# Designing a minibinder against a Prunus UDP-glycosyltransferase

The target is a UDP-glycosyltransferase 71A15-like protein from Prunus, or possibly one domain of it.

Target sequence: MRRLVFIPGPGIGHLLSTVEIAKQLAARDHQLFITFLIMKLPFDQLFTNTDASISRRINFINLPEAHVDTQNTGPSSFFKTFVENHKTHVRAAVSESSIQSESNQARLAGLVVDMFCTTMIDVADEFGVPSYVFFTSNAGVSRSCSTSKRFETSMARTRLS

The site centres on a target strand running from Ser131 to Thr136, with hydrophobic Met115 and Phe116 and acidic Asp122 nearby. The starting binder has 80 residues and pairs its first strand with this target strand.

Starting binder sequence: SFFFIIILENRPIKGKDIVQLYVPPELEEEVTRFLREQGFRARKYKKDGGFIFVVFFDDDDEDDEDIVEELVPGAEEVDN

Predicted structure:
């Protein structure tokens, strides 16, 4: 059994788009566990999963809030600094036994990070696991999910397809 | 409406805030558009029937040419 830790970009739109992909991955691979680490935007509510169609192998963790010192951070740097200030919370969450799975059988297999959150690749390096970068596009056009050859090869050992 | 997710792997230079993305030809347009629309600083190269994007997350571009030559030596840069 393998666990991927997903770090979507801050905001509900990024989260929901990524959840739809995670549902497809979990449906194709019954040995795959997915843990979301959620960065809450200021003034947003904490995420609570109310969708019963989401697999029990997908769980969600709301990260502790991170503060940005607006006196020393200009508007153009706010988002980058906001994400960076969550890194210590991401590191803590990945290191906790709650991410390692309830049975120790789901090993940390990698971090999957949004293009806005590539600073979190450092955390993957610290734990000696691969990192994968993703983004989502809401273009209103029918398109399939595309994954890198290296990602598919890495996941093939856990799939019967 | 549909979303698509491109899952790419890279950390080419340890300690640098840079990502090197191998992108197959069928995804080149979408990745180019995304990087442009979101304001990422990136350079695109042809290699081995696909594309390599070097995405710079640092604001300091002083070393960009040296970094590119290390990551994609002799590769043909492609304009958007």
């Amino acid at each position: 059994m393998r666990r991927l830790v997903f770090i979507p970009g801050p905001g509900i739109g990024h989260l929901l788009s990524t959840v739809e992909i995670a549902k497809q991955l979990a449906a194709r691979d019954h040995q795959l566990f997915i843990t979301f680490l959620i960065m809450k935007l200021p003034f947003d509510q904490l995420f609570t999963n109310t969708d019963a169609s989401i697999s029990r192998r997908i769980n969600f963790i709301n990260l502790p809030e991170a503060h940005v010192d607006t006196q020393n951070t200009g508007p153009s740097s706010f988002f980058k600094t906001f994400v960076e200030n969550h890194k210590t919370h991401v590191r803590a969450a990945v290191s906790e036994s709650s991410i390692q799975s309830e049975s120790n059988q789901a090993r940390l297999a990698g971090l999957v990070v949004d293009m806005f959150c590539t600073t979190m690749i450092d955390v993957a390096d610290e734990f000696g696991v691969p990192s994968y970068v993703f983004f989502t596009s809401n273009a209103g056009v029918s398109r399939s999910c595309s994954t890198s050859k290296r990602f598919e090869t890495s996941m093939a050992r856990t799939r019967l397809s | 409406s549909f979303f698509f997710i491109i899952i790419l792997e890279n950390r080419p230079i340890k300690g640098k805030d840079i990502v090197q993305l191998y992108v197959p030809p069928e995804l080149e347009e979408e990745v180019t558009r995304f990087l442009r629309e979101q304001g990422f600083r990136a350079r695109k190269y042809k290699k081995d029937g696909g594309f390599i994007f070097v995405v710079f997350f640092d604001d300091d571009d002083e070393d960009d040419e040296d970094i590119v030559e290390e990551l994609v030596p002799g590769a043909e840069e492609v304009d958007n």

All structures and binding outcomes described here come from computation, not measurement. Every substitution is made in the binder, on the best design so far.

## 1. Val19→Leu and Leu35→Lys

Predicted affinity decreases, and the variant cannot be placed reliably on the target. In the starting binder, strand residue Val19 rests against target Thr118, while helix residue Leu35 grazes target Met115. Extra bulk at the first position or a charge near the methionine could be responsible.

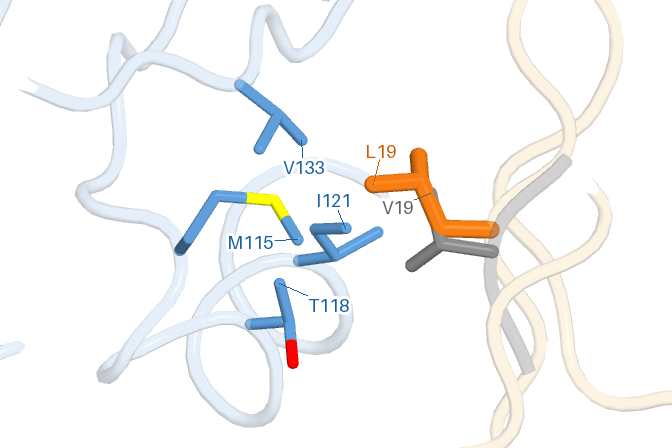
Val19→Leu overlaid on the earlier pose near target Met115, Thr118, Ile121 and Val133, with the old side chain gray, the new one orange and target residues blue. Dashes in these pictures mark polar contacts in a single prediction; some don't hold up in repeat predictions, and the text doesn't count them.

## 2. Asp17→Asn

This substitution is predicted to impair binding. Binder Asp17, on a strand, lies just within reach of target Lys80 and Thr118. Neutralizing it might remove a weak attraction to the lysine, but the variant's pose is too uncertain to tell.

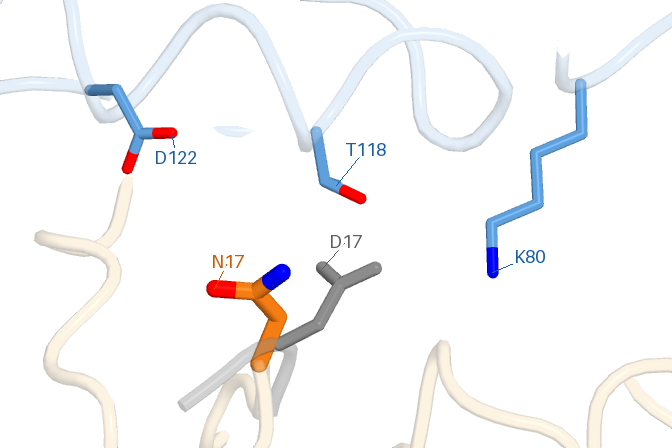
Asp17→Asn overlaid on the earlier pose, with target Lys80, Thr118 and Asp122.

## 3. Phe34→Trp

Computed binding goes down. From the binder's first helix, Phe34 sits against target Met115, Phe116 and Phe135. No dependable pose emerges with tryptophan, whose larger ring may not fit among these side chains.

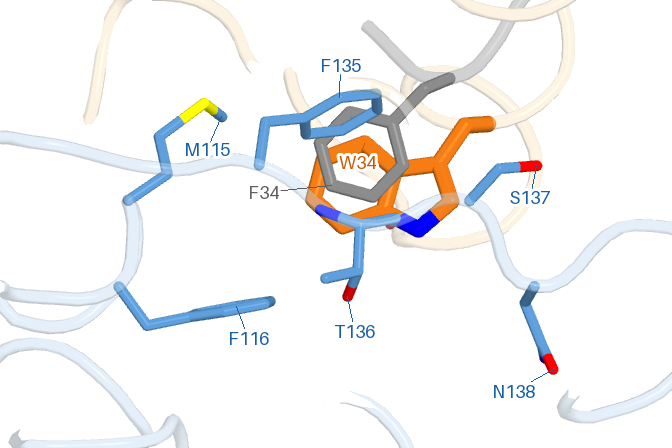
Phe34→Trp beside target Met115, Phe116, Phe135 and Ser137.

## 4. Asn10→Leu and Phe40→Tyr

The predicted effect is negative, and the binding geometry is unresolved. Both positions lie in binder loops: Asn10 brushes target Ile121 and Ser131, and Phe40 leans on target Met115 and Phe116. The pair removes a polar amide and adds a hydroxyl beside a hydrophobic patch, and either might be costly.

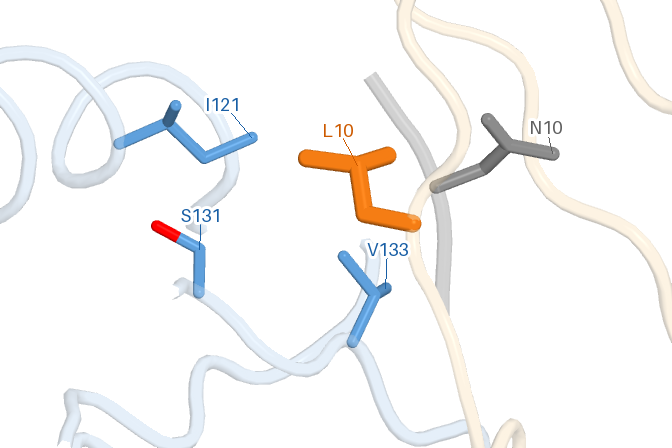
Asn10→Leu near target Ile121, Ser131 and Val133.

## 5. Ile7→Met

Predicted affinity decreases. Ile7, in the binder's first strand, contacts target Tyr132, Thr147 and Phe151 and forms backbone hydrogen bonds with target Ser146 and Ser148. The methionine variant has no trustworthy pose. Isoleucine's branched side chain favors a strand conformation, which flexible methionine may support less well.

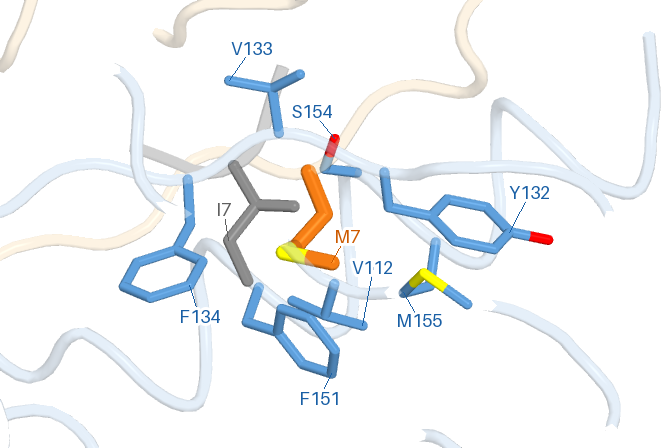
Ile7→Met among target Tyr132, Phe134, Phe151 and Met155.

## 6. Phe4→Tyr and Phe40→Met

Together these are predicted to impair binding, and the model finds no convincing placement. Binder Phe4, just before the first strand, touches target Ser144 and shares a backbone hydrogen bond with target Ser137. Binder Phe40 covers target Met115 and Phe116. The added hydroxyl cannot be separated from the lost ring as a cause.

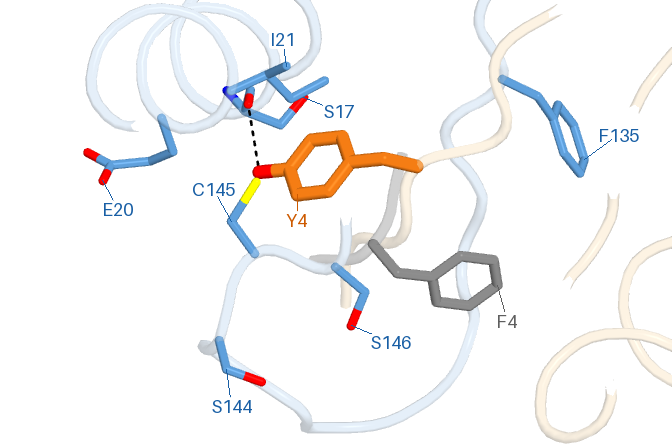
Phe4→Tyr with target Ile21, Phe135, Ser144 and Ser146.

## 7. Phe4→Tyr and Glu30→Asp

Computed binding goes down, again without a reliable pose. Glu30, in the binder's first helix, has no lasting target contact, so suspicion falls on the tyrosine near target Ser137. However, aspartate is a poorer helix former than glutamate and could act through the binder's fold.

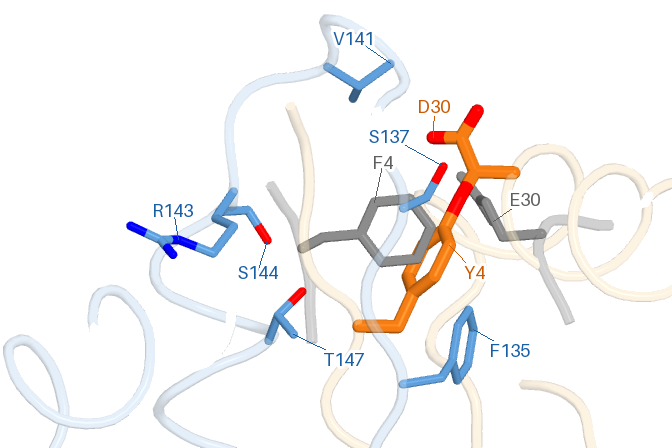
The Phe4→Tyr, Glu30→Asp variant near target Phe135, Ser137, Arg143 and Ser144.

## 8. Ile6→Tyr and Gln38→Tyr

Predicted affinity increases sharply, and this variant becomes the best design so far. Binder Ile6 lay against target Phe135 and bonded to its backbone. Tyr6 keeps that strand pairing, gives up the side-chain packing and reaches target Glu152 with a hydrogen bond. On the binder helix, Tyr38 meets target Phe116 as the glutamine did, now with an aromatic ring.

The pose also shifts. Binder Asn10 gains a backbone hydrogen bond with target Ser131, Phe4 bonds further to target Ser137, and Leu8 settles on target Phe135, while binder Ile5 loses its contacts with target Thr136 and Ser146. Longer strand pairing plausibly contributes, though neither tyrosine can be credited alone.

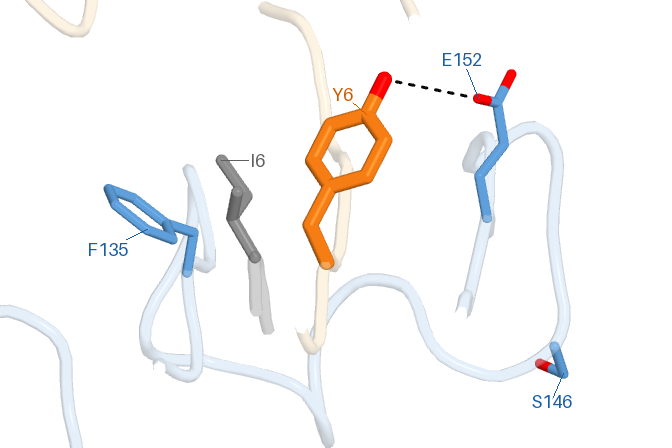
Ile6→Tyr with target Phe135, Ser146 and Glu152.

## 9. Pro12→Arg

This substitution is predicted to improve binding and is kept alongside both tyrosines. Pro12, in the binder's second strand, makes no persistent target contact, whereas Arg12 forms salt bridges with Asp122 and Asp125 on a target helix. Binder Asp17 also ceases to lie close to target Asp125, which should ease repulsion. Better charge matching seems to outweigh a lost contact between binder Ile5 and target Phe134.

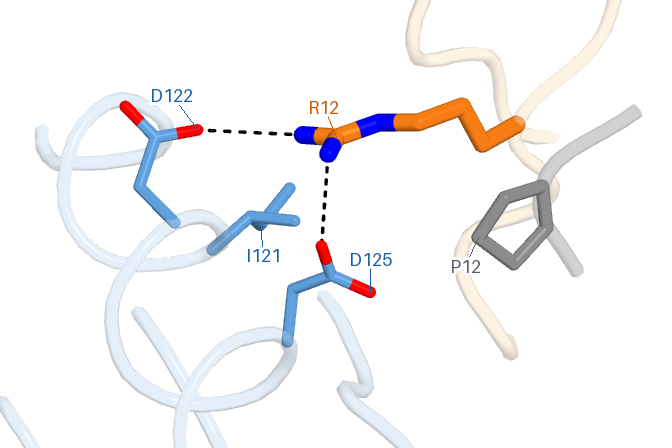
Pro12→Arg beside target Ile121, Asp122 and Asp125.

## 10. Phe4→Tyr and Phe34→Leu

The predicted effect is strongly negative. Binder Phe4 lies against target Ser137 and hydrogen-bonds to it through the backbone, but Tyr4 contacts target Gly140 instead. Binder Phe34 touches target Met115, Thr136 and Ser137, while Leu34 only skims target Phe116. As the pose moves, binder Leu8, Val19 and Phe40 leave target Phe135, and Tyr6 and Leu21 arrive there. Losing the Ser137 anchor is one plausible cause.

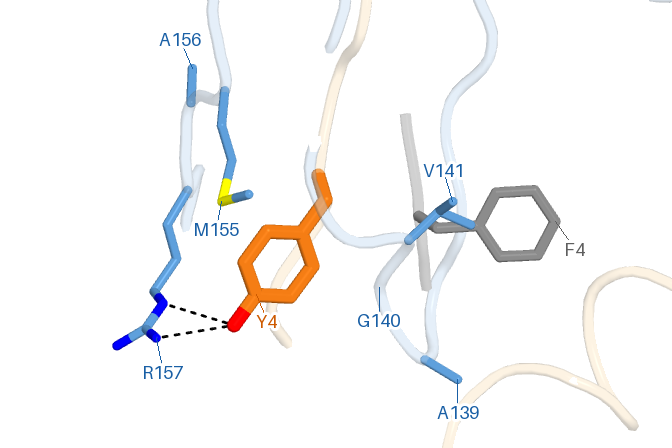
Phe4→Tyr with the old binder overlaid on the new pose, near target Ala139, Gly140, Val141 and Met155.

## 11. Phe4→Thr and Asp17→Asn

Predicted affinity decreases. Binder Thr4 lacks the phenylalanine's hydrogen bonds to target Ser137 and makes only glancing contact with target Phe135, Ser144 and Ser146. Binder Asn17 stays against target Ile121 and removes a like-charge encounter with target Asp122. Any such relief appears insufficient in a shifted pose where binder Phe34 leaves target Thr136 and Ser137, although binder Phe3 moves onto them.

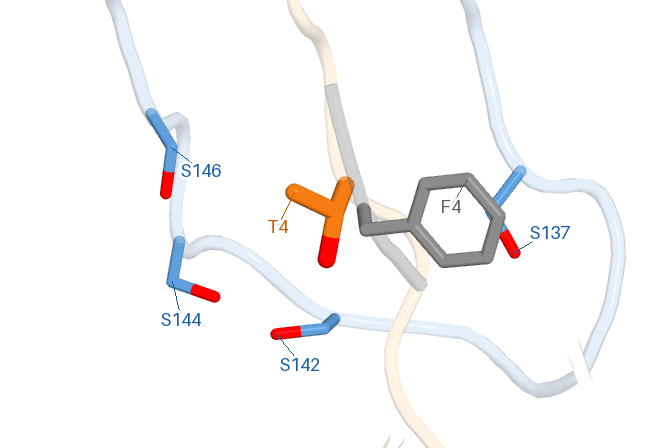
Phe4→Thr near target Ser137, Ser142, Ser144 and Ser146.

## 12. Phe4→Trp and Phe40→Arg

Computed binding goes down steeply, and no credible pose remains. The variant enlarges the binder ring at target Ser137 and puts a charge where binder Phe40 meets target Met115, Phe116 and Phe135. Crowding or an unpaired charge on that hydrophobic surface could explain the result.

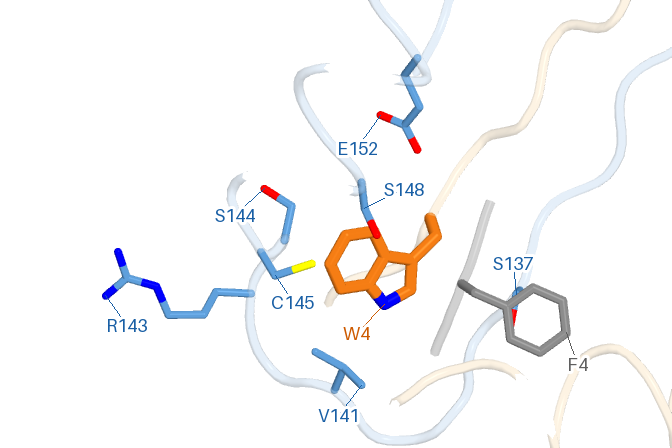
Phe4→Trp with target Ser137, Val141, Arg143 and Ser144.

## 13. Ile5→Ala and Phe34→Ala

The pair is predicted to improve binding, and both alanines carry forward. In the binder's first strand, Ala5 retains the isoleucine's contact with target Ile21. Binder Ala34 gives up the ring's contacts with target Met115, Thr136 and Ser137 and sits against target Phe135.

Binder Phe4 now also packs against target Phe135 and Thr136, and Tyr6 against Phe135, while binder Val19, Phe40 and Phe57 lose touch with that ring. The smaller side chains may leave room for closer packing around it, though their separate contributions are unknown.

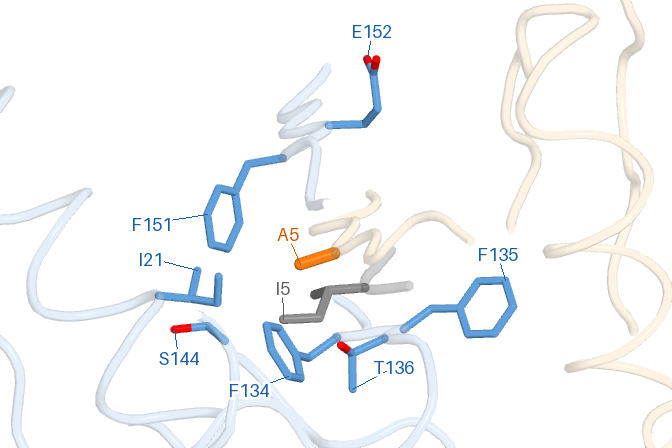
Ile5→Ala near target Ile21, Phe134, Phe135 and Thr136.

## 14. Phe4→Asn and Glu30→Asp

Predicted affinity decreases markedly. Binder Asn4 preserves backbone pairing with target Ser137 but loses the ring's packing against target Phe135, Thr136 and Ser137. Binder position 30 stays clear of the target with either acid. Binder Val31 also leaves target Phe135, and Tyr38 loses a hydrogen bond to the backbone of target Asn138. The missing ring is the more direct explanation, but the aspartate may contribute.

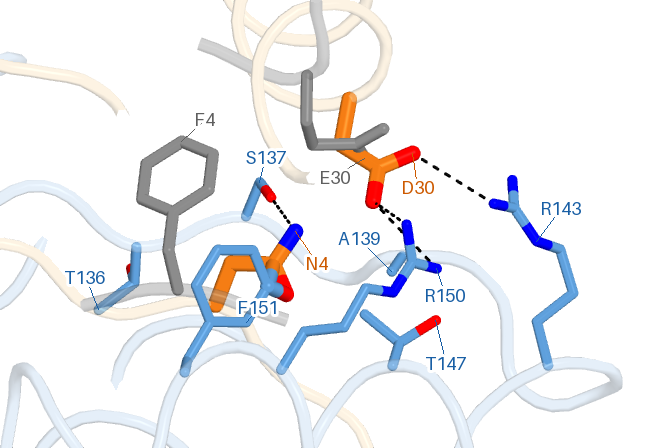
The Phe4→Asn, Glu30→Asp variant with target Thr136, Ser137, Arg143 and Arg150.

## 15. Glu30→Asp and Val31→Leu

The predicted effect is negative. On the binder helix, Asp30 remains out of steady contact and Leu31 meets target Phe135 as the valine did. Binder Tyr6, Leu21 and Ala34, however, all lose their packing against that ring. The longer leucine may displace them, or the aspartate may disturb the helix.

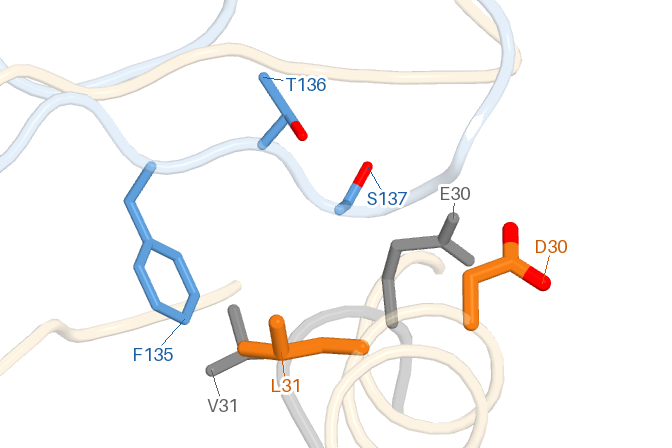
Val31→Leu and Glu30→Asp near target Phe135, Thr136 and Ser137.

## The best design and what the target wants

Variant 13 is the best overall, carrying Ile5→Ala, Ile6→Tyr, Pro12→Arg, Phe34→Ala and Gln38→Tyr. Its predicted binding is far better than that of the starting binder, and its interface is modelled with confidence.

Final binder sequence: SFFFAYILENRRIKGKDIVQLYVPPELEEEVTRALREYGFRARKYKKDGGFIFVVFFDDDDEDDEDIVEELVPGAEEVDN

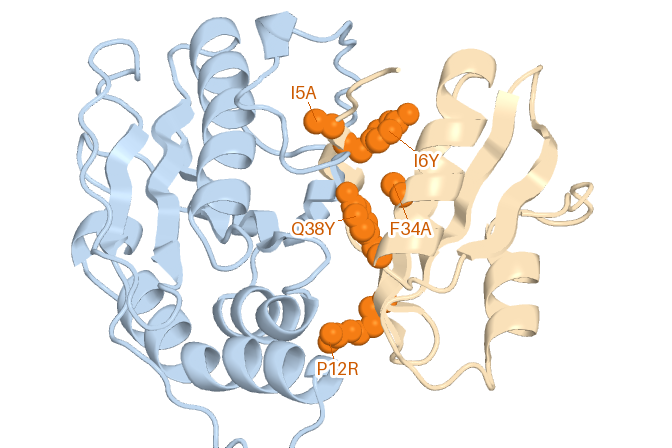
The whole final complex, with the target pale blue, the binder pale orange and side chains that differ from the start as orange spheres.

The predictions favor a binder that extends the target's sheet, with binder positions 4, 6, 8 and 10 pairing through the backbone with target Ser137, Phe135, Val133 and Ser131. Branched binder Ile7 lies against target Phe6, Tyr132 and Phe134.

Target Phe135 is the hydrophobic centre. The favored arrangement surrounds it with binder aromatics Phe4, Tyr6 and Tyr38 and aliphatic Leu21, Val31, Ala34 and Leu35, with a small side chain at binder position 5. Binder Tyr38 also hydrogen-bonds to the target backbone from Thr136 to Asn138 and joins Phe40 over target Met115 and Phe116.

At the edges, the predictions favor complementary charge, most clearly binder Arg12 against target Asp122 and Asp125. Binder Glu26 and Asp59 also pair with target Arg150 and Lys80, respectively.

The predictions disfavor tryptophan at binder position 34, methionine at 7 and asparagine at 17, each tried alone in the starting design. Every variant that replaces binder Phe4 or Phe40, or introduces Asp30, also has lower predicted affinity, though always with a second substitution present. They thus favor keeping those rings and avoiding added bulk on the helix face that meets target Phe135.